The target is glutaredoxin from Betaproteobacteria.

Target sequence: MTHGTPTSQAATCPAVLTLYGRAWCHLCDDMRAALEPLLAEFGARVDVIDIDADPALEARYNEAVPVLSCDGVELCRYHFDEVRVRAVLSARNNAPASPALP

Starting antibody Fv, numbered sequentially along each chain: VH: EVQLVQSGAEVKKPGASVKVSCKASGYSITYSYIHWVRQAPGQGLEWIGGIYPVSGETFYRRKFQGRVTMTADTSTSTVYMELSSLRSEDTAVYYCARVTWPTYGFAYWGQGTLVTVSS VL: DVQVTQSPSSLSASVGDRVTITCRSSESILNSNGRTYLSWYLHKPGKAPQLLIYEVSKRFSGVPDRFSGSGSGTDFTLTISSLQPEDFATYYCQQNQPDSSTFGQGTKVEIK

Backbone model:
Amino acid sequence: MTHGTPTSQAATCPAVLTLYGRAWCHLCDDMRAALEPLLAEFGARVDVIDIDADPALEARYNEAVPVLSCDGVELCRYHFDEVRVRAVLSARNNAPASPALP
Amino acid sequence: EVQLVQSGAEVKKPGASVKVSCKASGYSITYSYIHWVRQAPGQGLEWIGGIYPVSGETFYRRKFQGRVTMTADTSTSTVYMELSSLRSEDTAVYYCARVTWPTYGFAYWGQGTLVTVSS
Amino acid sequence: DVQVTQSPSSLSASVGDRVTITCRSSESILNSNGRTYLSWYLHKPGKAPQLLIYEVSKRFSGVPDRFSGSGSGTDFTLTISSLQPEDFATYYCQQNQPDSSTFGQGTKVEIK
């Protein structure tokens, strides 16, 4: 019986997501809007990053925005993936308050 | 850190033209809308127009259509605003400003360039 | 062309006063995506304008809690709940679209 915590539990995700985008990008605004109800439901927050304010981010993402990630792990891009984002946020809320064991 | 650095003050005679530059440091301007705003003495802020550097697409307030030209050089991260047929009422401090996401406000401004038009 | 008109043009106030400035657009500035790109700025002589409020009611990073924005449709308000010495300045509202922008004429807040 394998009852070990799956590595996909995202229990290490601190419920702070990162959303990369740029101005006048309707997909970026759509993803931000779609994310807001889940942030409220799960008590999570998002850091919203303008990639054009950082040359390294602009070079990395260029035209491939929006991108939603948690701790450097991409959850979705271009279009919001509610199922995956909900799963990650749900797994975080079921995790222990502090990691008892690594 | 994001900075917009503008060219220095200009003194012009009526009928001349002025070209003001705005150089970005600490970020790319290729996909950033850059706007120009001026303030004449004792007056409020007045939007002049803007440019989308990657395409070169420009948009001007109707009042300035035909007298203003904006260009961009993405290789040097610099935008330019040229205003022709200058009049005394064009005396103002001219600012460049950058739209930011997600604010859609002008969060970053150049230091301003005083243009004085006098006979 | 969208026009934006502020009221009042100037006011005198004391430190600690509640200050309210209104901004009215000549037509609805609600975008097709359901958002309203209405911003407020603080401007002092010799300095570039500073963004205070964006998207009607959201405070820009580092802006004190005493600044708040509200409104919808064509009527918008900036409120300073308790005026501080550094708040004596001229305030501007601004509407933004991808291809146009309009500033209000400004409201000068002076020390009484």

All structures and effects here come from computational assessment of the interface, not from experiment.

## Step 1: Ser32 and Pro98

What does heavy-chain Ser32Asp + light-chain Pro98Ala do? The pair is predicted to weaken binding greatly, so the starting design remains the baseline. Ser32 only grazes target Asp52, while Pro98 rests against target Trp24. The variant cannot be placed reliably on the target. Repulsion between the new aspartate and Asp52 is a plausible cause, but neither mutation is tested alone.

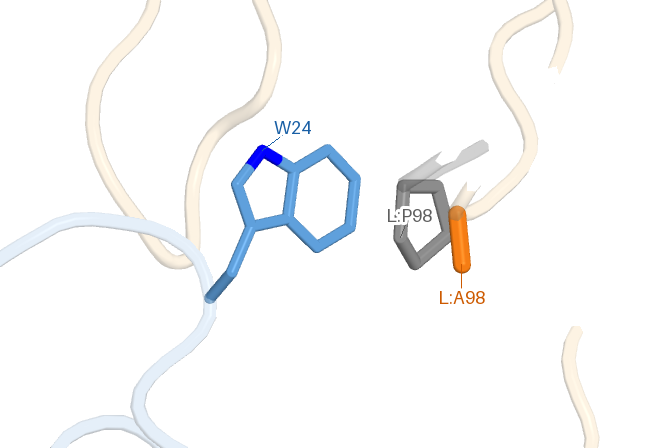
Light-chain Pro98Ala is overlaid on the baseline pose near target Trp24, with the old side chain gray, the new one orange and the target blue. Each close-up shows one of several predicted models, with close polar atoms joined by dashes; some don't hold up in repeat predictions, and the text doesn't count them.

## Step 2: Tyr104

How does heavy-chain Tyr104Phe fare? Predicted binding weakens sharply, and the tyrosine stays. This CDR-H3 residue lies against target Ala23, Trp24 and Asp29, hydrogen bonding to Asp29 and the Trp24 backbone. Phenylalanine keeps the ring but lacks the hydroxyl, and no dependable binding mode emerges. The site appears to need a polar group.

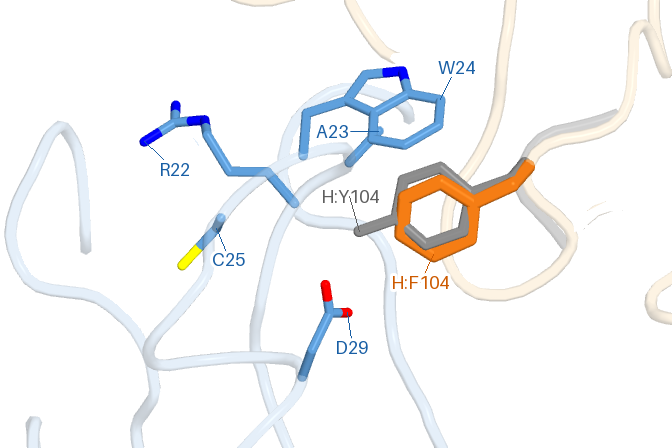
Heavy-chain Tyr104Phe is shown with target Ala23, Trp24 and Asp29.

## Step 3: Arg35

What follows from light-chain Arg35Tyr? It is predicted to strengthen binding and joins the baseline. The CDR-L1 arginine holds a positive charge close to target Arg32. Tyrosine instead settles against target Arg32 and Ala33, with hydrogen bonds to Glu36 and the Ala33 backbone. The gain probably comes from replacing a repulsion with useful contacts along this helix.

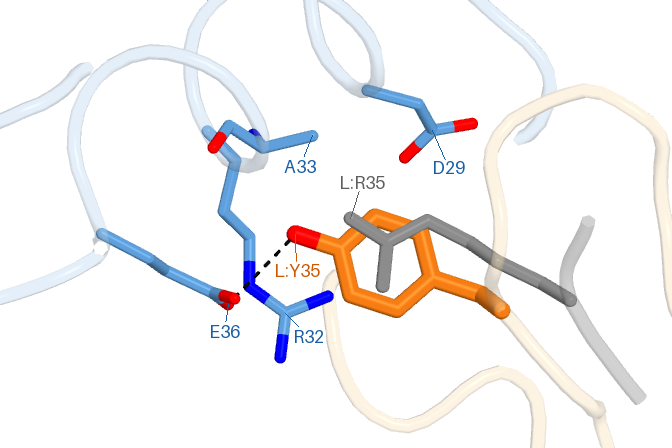
Light-chain Arg35Tyr appears beside target Asp29, Arg32, Ala33 and Glu36.

## Step 4: Ser28, Gln97 and Pro98

What comes of heavy-chain Ser28Thr + light-chain Gln97Arg + light-chain Pro98Arg? Predicted binding is about the same, and none is kept. Ser28 touches target Glu58 and shares a backbone hydrogen bond with Asp52, whereas threonine only brushes both. In CDR-L3, position 97 still skims target Trp24 and position 98 still leans on it, so the arginines seem to add little.

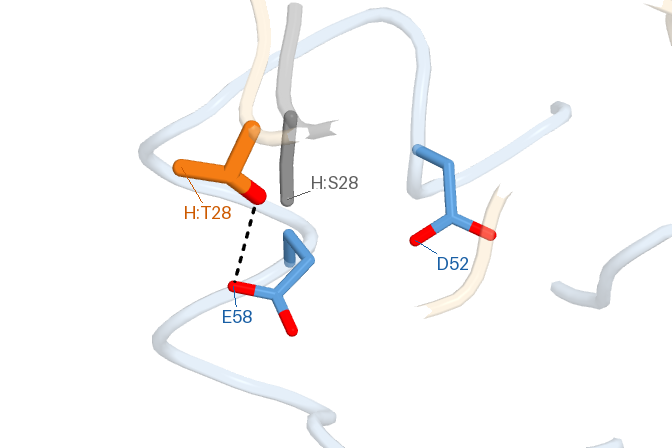
Heavy-chain Ser28Thr is drawn with target Asp52 and Glu58.

## Step 5: Trp101

What happens with heavy-chain Trp101Phe? Binding is predicted to change little, and the baseline keeps tryptophan. This CDR-H3 residue covers target Leu19 through Ala23, Cys28 and Val48 through Asp50, and hydrogen bonds to Asp29. Phenylalanine loses that bond and the contacts with Leu19, Tyr20 and Ile49, but retains the backbone bond to Asp50. Heavy-chain Ser28 also gains a bond to target Glu58. A smaller aromatic ring apparently fills enough of the site.

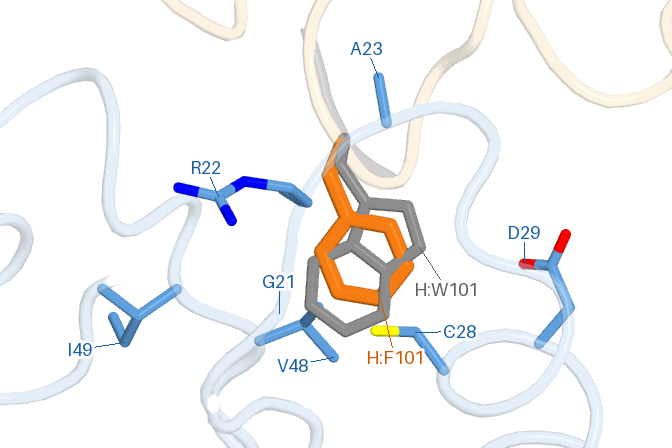
Heavy-chain Trp101Phe is shown among target Gly21, Ala23, Cys28, Asp29 and Val48.

## Step 6: Pro98

What does light-chain Pro98Arg do alone? It leaves predicted binding essentially unchanged and is not adopted. Both proline and arginine lie against target Trp24, and the added charge finds no salt-bridge partner.

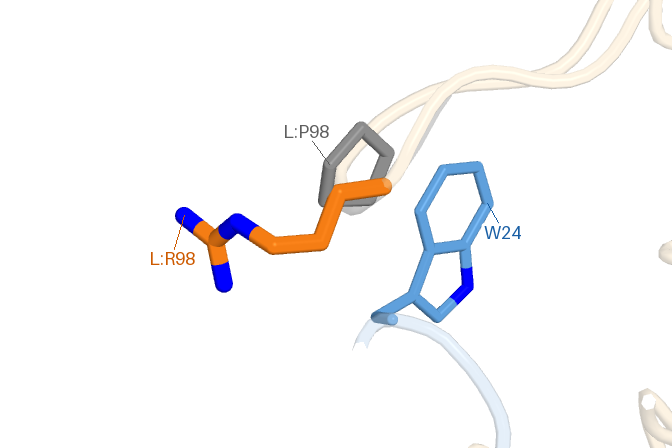
Light-chain Pro98Arg appears next to target Trp24.

## Step 7: Gly26, Tyr27 and Trp101

How does heavy-chain Gly26His + Tyr27His + Trp101Leu compare? It is predicted to weaken binding substantially and is discarded. His26 remains peripheral, and His27 adds a hydrogen bond to the backbone of target Ala53. Leu101, however, gives up target Leu19, Tyr20, Cys28 and Ile49, along with the Asp29 bond. Heavy-chain Pro102 also loses contact with target Arg32. Leucine may fill the site less well than a flat ring, although its effect is not isolated.

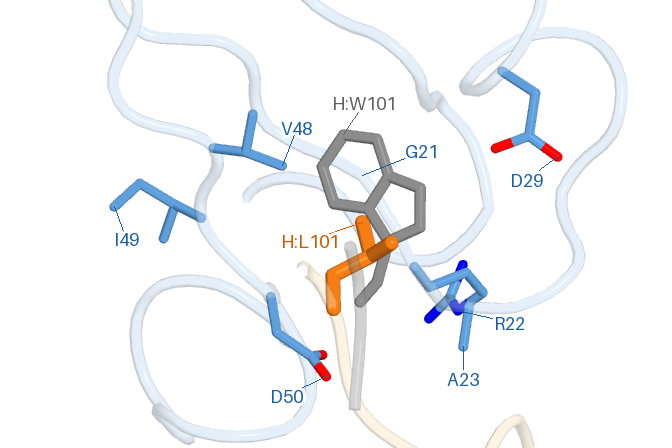
Heavy-chain Trp101Leu is drawn with target Gly21, Ala23, Asp29, Val48 and Asp50.

## Step 8: Tyr104 and Tyr37

What is the effect of heavy-chain Tyr104Glu + light-chain Tyr37Trp? Together they are predicted to strengthen binding, and both enter the baseline. Glu104 preserves the hydrogen bond to the backbone of target Trp24, and Trp37 sets a larger ring against that residue. Heavy-chain Val99 gains contact with target Ala23 and Trp24, and light-chain Asn33 bonds to target Asp30.

There are costs: both tyrosines' bonds to target Asp29 disappear, Glu104 sits near that like charge, and light-chain Tyr35 loses its bond to target Glu36. Better packing around Trp24 may outweigh these, but neither mutation can take the credit alone.

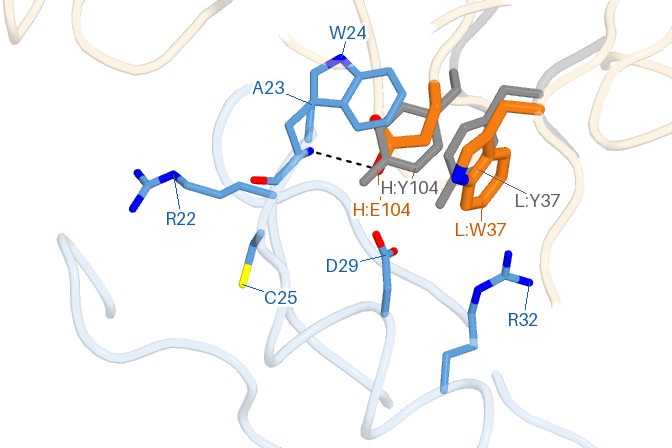
Heavy-chain Tyr104Glu + light-chain Tyr37Trp is shown with target Ala23, Trp24, Asp29 and Arg32.

## Step 9: Pro98

How does light-chain Pro98Arg behave on this new baseline? Predicted binding again hardly moves, and proline stays. Either side chain contacts target Trp24, so the changes around that ring do not appear to create a preference.

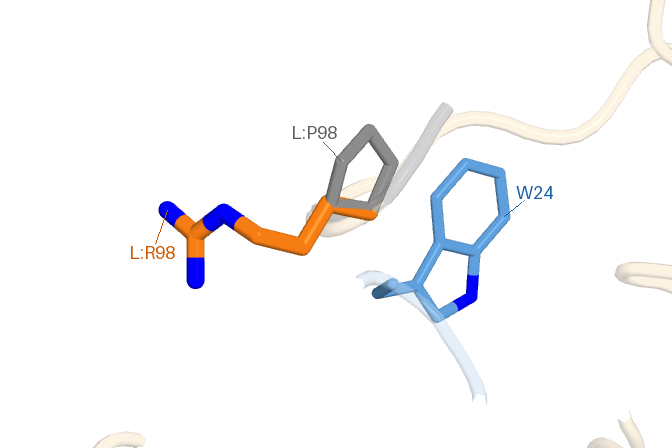
Light-chain Pro98Arg is drawn beside target Trp24.

## Step 10: Trp101

What does heavy-chain Trp101Thr do? A large weakening of binding is predicted, so tryptophan is retained. It spans the target strands carrying Gly21 and Val48 and bonds to Asp29, whereas the threonine variant has no trustworthy placement. A short, polar side chain probably cannot cover so broad a surface.

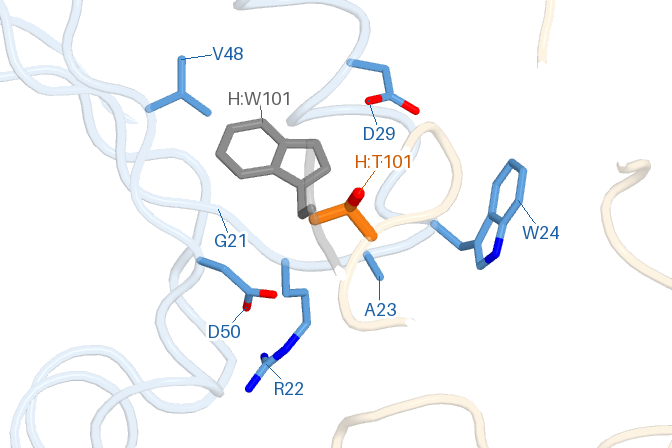
Heavy-chain Trp101Thr is overlaid on the baseline pose near target Gly21, Ala23, Asp29 and Val48.

## Step 11: Glu104, Asn96 and Pro98

What results from heavy-chain Glu104Asn + light-chain Asn96Leu + light-chain Pro98Arg? The combination is predicted to strengthen binding, and all three are carried forward. Asn104 removes the negative charge beside target Asp29 and hydrogen bonds to it instead. It keeps the bond to the Trp24 backbone and adds one from its own backbone to Trp24. Leu96 and Arg98 touch Trp24, as their predecessors do.

Elsewhere, heavy-chain Tyr31 shifts from target Glu63 to Glu58, and heavy-chain Trp101 reaches target Arg32. Relief of repulsion is an attractive explanation, though the light-chain mutations may contribute.

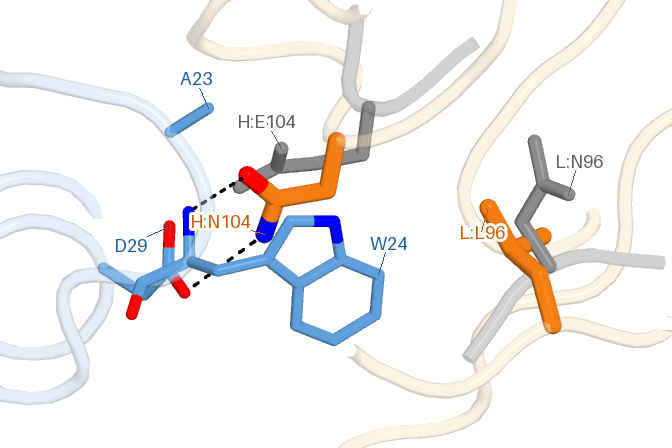
Heavy-chain Glu104Asn + light-chain Asn96Leu appears with target Ala23, Trp24 and Asp29.

## Step 12: Trp101 and Trp37

How does heavy-chain Trp101Lys + light-chain Trp37Lys fare? It is predicted to weaken binding severely, and the baseline stands. The variant removes both the broad Trp101 surface and the ring lying against target Trp24 and Asp29, and it yields no convincing complex. Although target acids are nearby, positive charge seems a poor substitute for this aromatic packing.

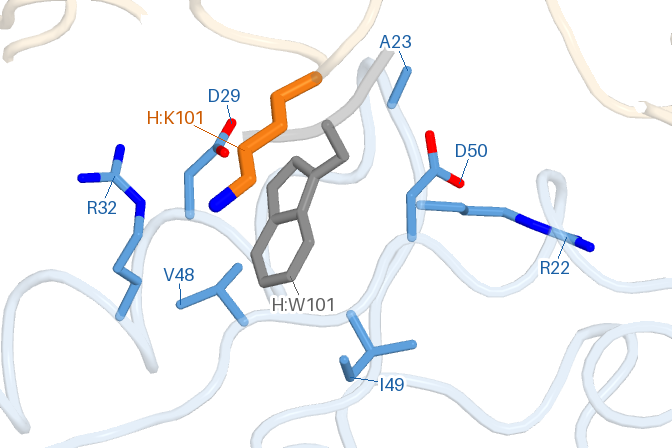
Heavy-chain Trp101Lys is overlaid on the baseline pose near target Asp29, Arg32, Val48 and Asp50.

## Step 13: Tyr27 and Asn33

What happens with heavy-chain Tyr27His + light-chain Asn33Val? Predicted binding stays roughly level, and neither is kept. Histidine turns a glancing contact with target Ala53 into a hydrogen bond to its backbone. Valine still touches target His26 but cannot make asparagine's hydrogen bond to it. These changes may cancel, or each may matter little.

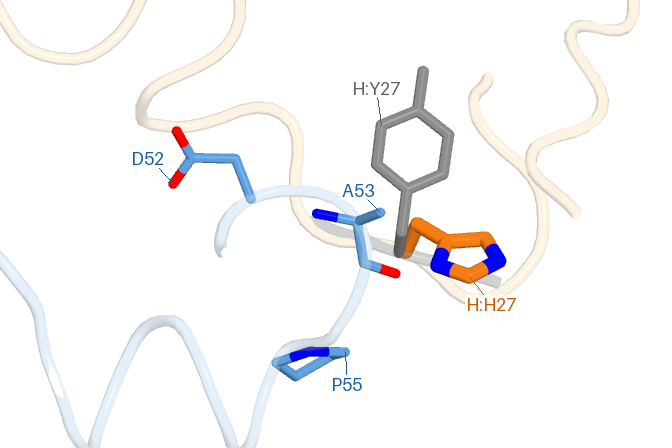
Heavy-chain Tyr27His is shown with target Asp52, Ala53 and Pro55.

## Step 14: Val99 and Tyr35

What comes of heavy-chain Val99Ile + light-chain Tyr35Ser? Binding is predicted to weaken markedly, and the pair is dropped. Isoleucine makes fuller contact with target Ala23 and Trp24 than valine does. Tyr35 by now lies against target His26 and Asp29, hydrogen bonding to Asp30 and the backbones of Asp29 and Asp30, while serine makes no lasting contact. Losing this hold on the helix is the likelier cause, though the bulkier isoleucine could also disturb CDR-H3.

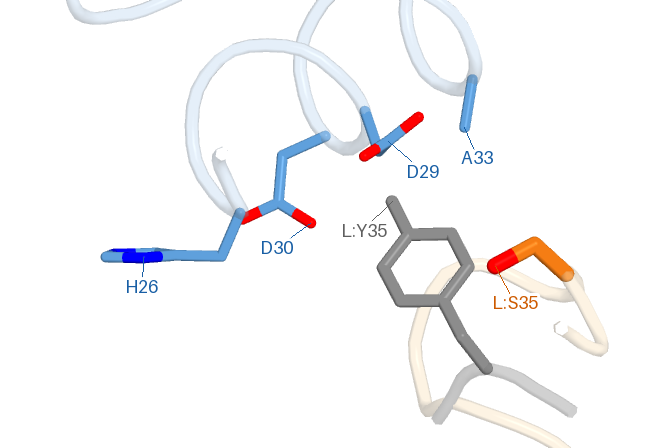
Light-chain Tyr35Ser is drawn with target His26, Asp29, Asp30 and Ala33.

## Step 15: Tyr31, Trp101 and Arg98

What does heavy-chain Tyr31Leu + heavy-chain Trp101Leu + light-chain Arg98Lys do? The set is predicted to weaken binding greatly and is not adopted. Leu31 touches target Asp52 and Glu58 but loses tyrosine's Arg22 contact and Asn62 hydrogen bond. Leu101 again covers less of the target and lacks the Asp29 bond, while Lys98 stays against Trp24. Both Leu101 variants fare poorly, which casts suspicion on that mutation without isolating it.

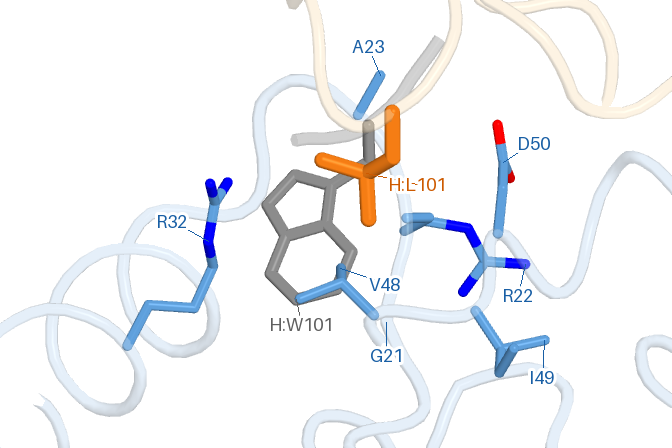
Heavy-chain Trp101Leu appears among target Gly21, Arg22, Arg32, Val48 and Asp50.

## Step 16: Ser32 and Arg98

How does heavy-chain Ser32Ile + light-chain Arg98Ser compare? No appreciable change in binding is predicted, and the baseline holds. Isoleucine meets target Asp52 more fully than serine does, and even the small Ser98 maintains contact with target Trp24. This tolerance at light-chain 98 hints that the added aspartate is the trouble in step 1.

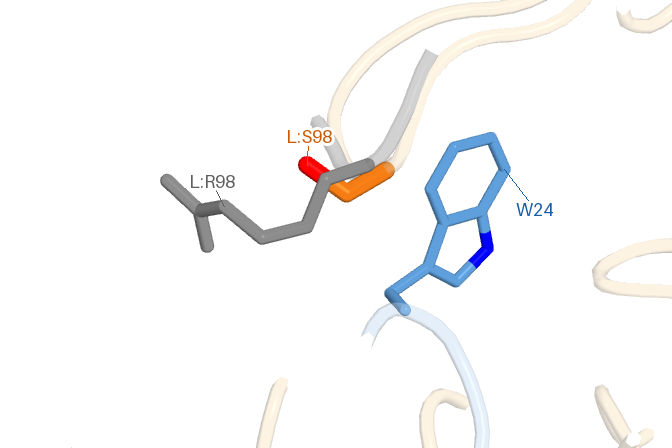
Light-chain Arg98Ser is shown beside target Trp24.

## Step 17: Tyr27, Ser32 and Trp37

What follows from heavy-chain Tyr27Asn + heavy-chain Ser32His + light-chain Trp37Leu? Predicted binding weakens sharply, so none is kept. Position 27 remains marginal, and His32 gains a hydrogen bond to the backbone of target Asp52. Leu37 keeps contact with target Trp24 but no longer reaches Asp29, and heavy-chain Asn104 loses the bond from its backbone to Trp24. The large ring may support this cluster, though the heavy-chain mutations could share the blame.

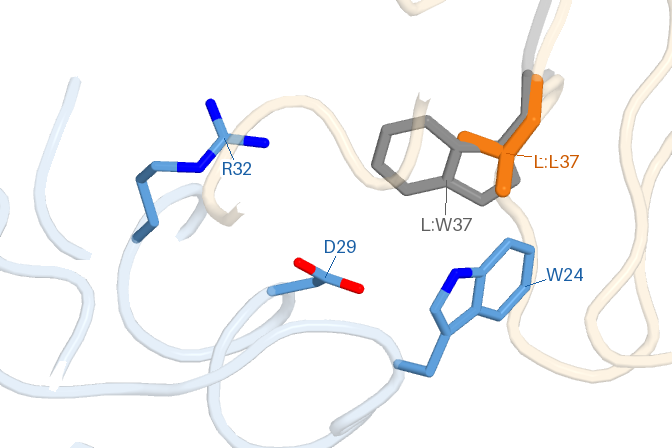
Light-chain Trp37Leu is drawn with target Trp24, Asp29 and Arg32.

## Step 18: Pro102

What is the effect of heavy-chain Pro102Phe? It is predicted to weaken binding greatly, and proline remains. Proline fits against target Arg32 and Val48, whereas the phenylalanine variant cannot be positioned with confidence. The larger ring may crowd the site, or CDR-H3 may need proline's rigidity to present Trp101.

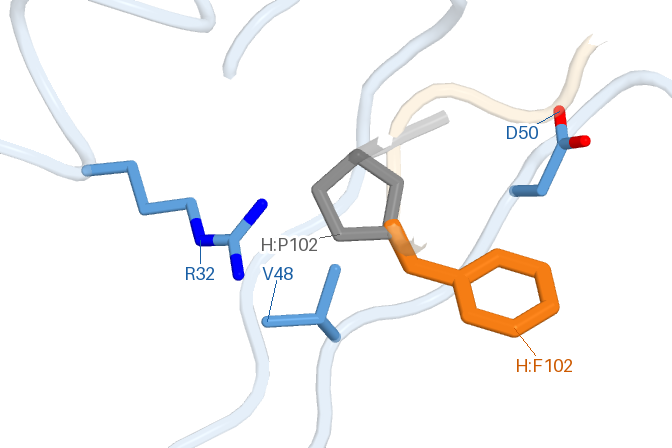
Heavy-chain Pro102Phe appears with target Arg32, Val48 and Asp50.

## The resulting design

The best design is the baseline from step 11, predicted to bind far more strongly than the start. It carries heavy-chain Tyr104Asn and light-chain Arg35Tyr + Tyr37Trp + Asn96Leu + Pro98Arg.

Final sequence: VH: EVQLVQSGAEVKKPGASVKVSCKASGYSITYSYIHWVRQAPGQGLEWIGGIYPVSGETFYRRKFQGRVTMTADTSTSTVYMELSSLRSEDTAVYYCARVTWPTNGFAYWGQGTLVTVSS VL: DVQVTQSPSSLSASVGDRVTITCRSSESILNSNGYTWLSWYLHKPGKAPQLLIYEVSKRFSGVPDRFSGSGSGTDFTLTISSLQPEDFATYYCQQLQRDSSTFGQGTKVEIK

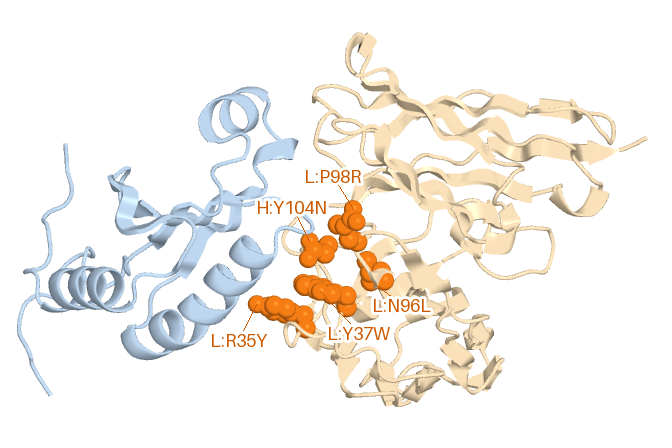
The final complex shows the target in pale blue and the binder in pale orange, with side chains that differ from the start as orange spheres.

## What this target wants

The predictions favor an aromatic anchor at heavy-chain 101, either tryptophan or phenylalanine, across the target strands around Gly21 and Val48, followed by proline at 102. At heavy-chain 104 they favor a polar side chain that can hydrogen bond to the backbone of target Trp24. Asparagine does so while also bonding to Asp29.

On the light chain, they favor tyrosine at 35 against the target helix and a large aromatic at 37 beside target Trp24. Heavy-chain Tyr33 and light-chain Leu96 also surround that ring, while light-chain 98 accepts varied side chains. Light-chain Glu55 forms a salt bridge with target Arg32, though its importance is untested.

The predictions argue against non-aromatic residues at heavy-chain 101, phenylalanine at heavy-chain 102 or 104, and arginine at light-chain 35. With less certainty, because the mutations come in groups, they also discourage an acid at heavy-chain 32 and the loss of the rings at light-chain 35 and 37.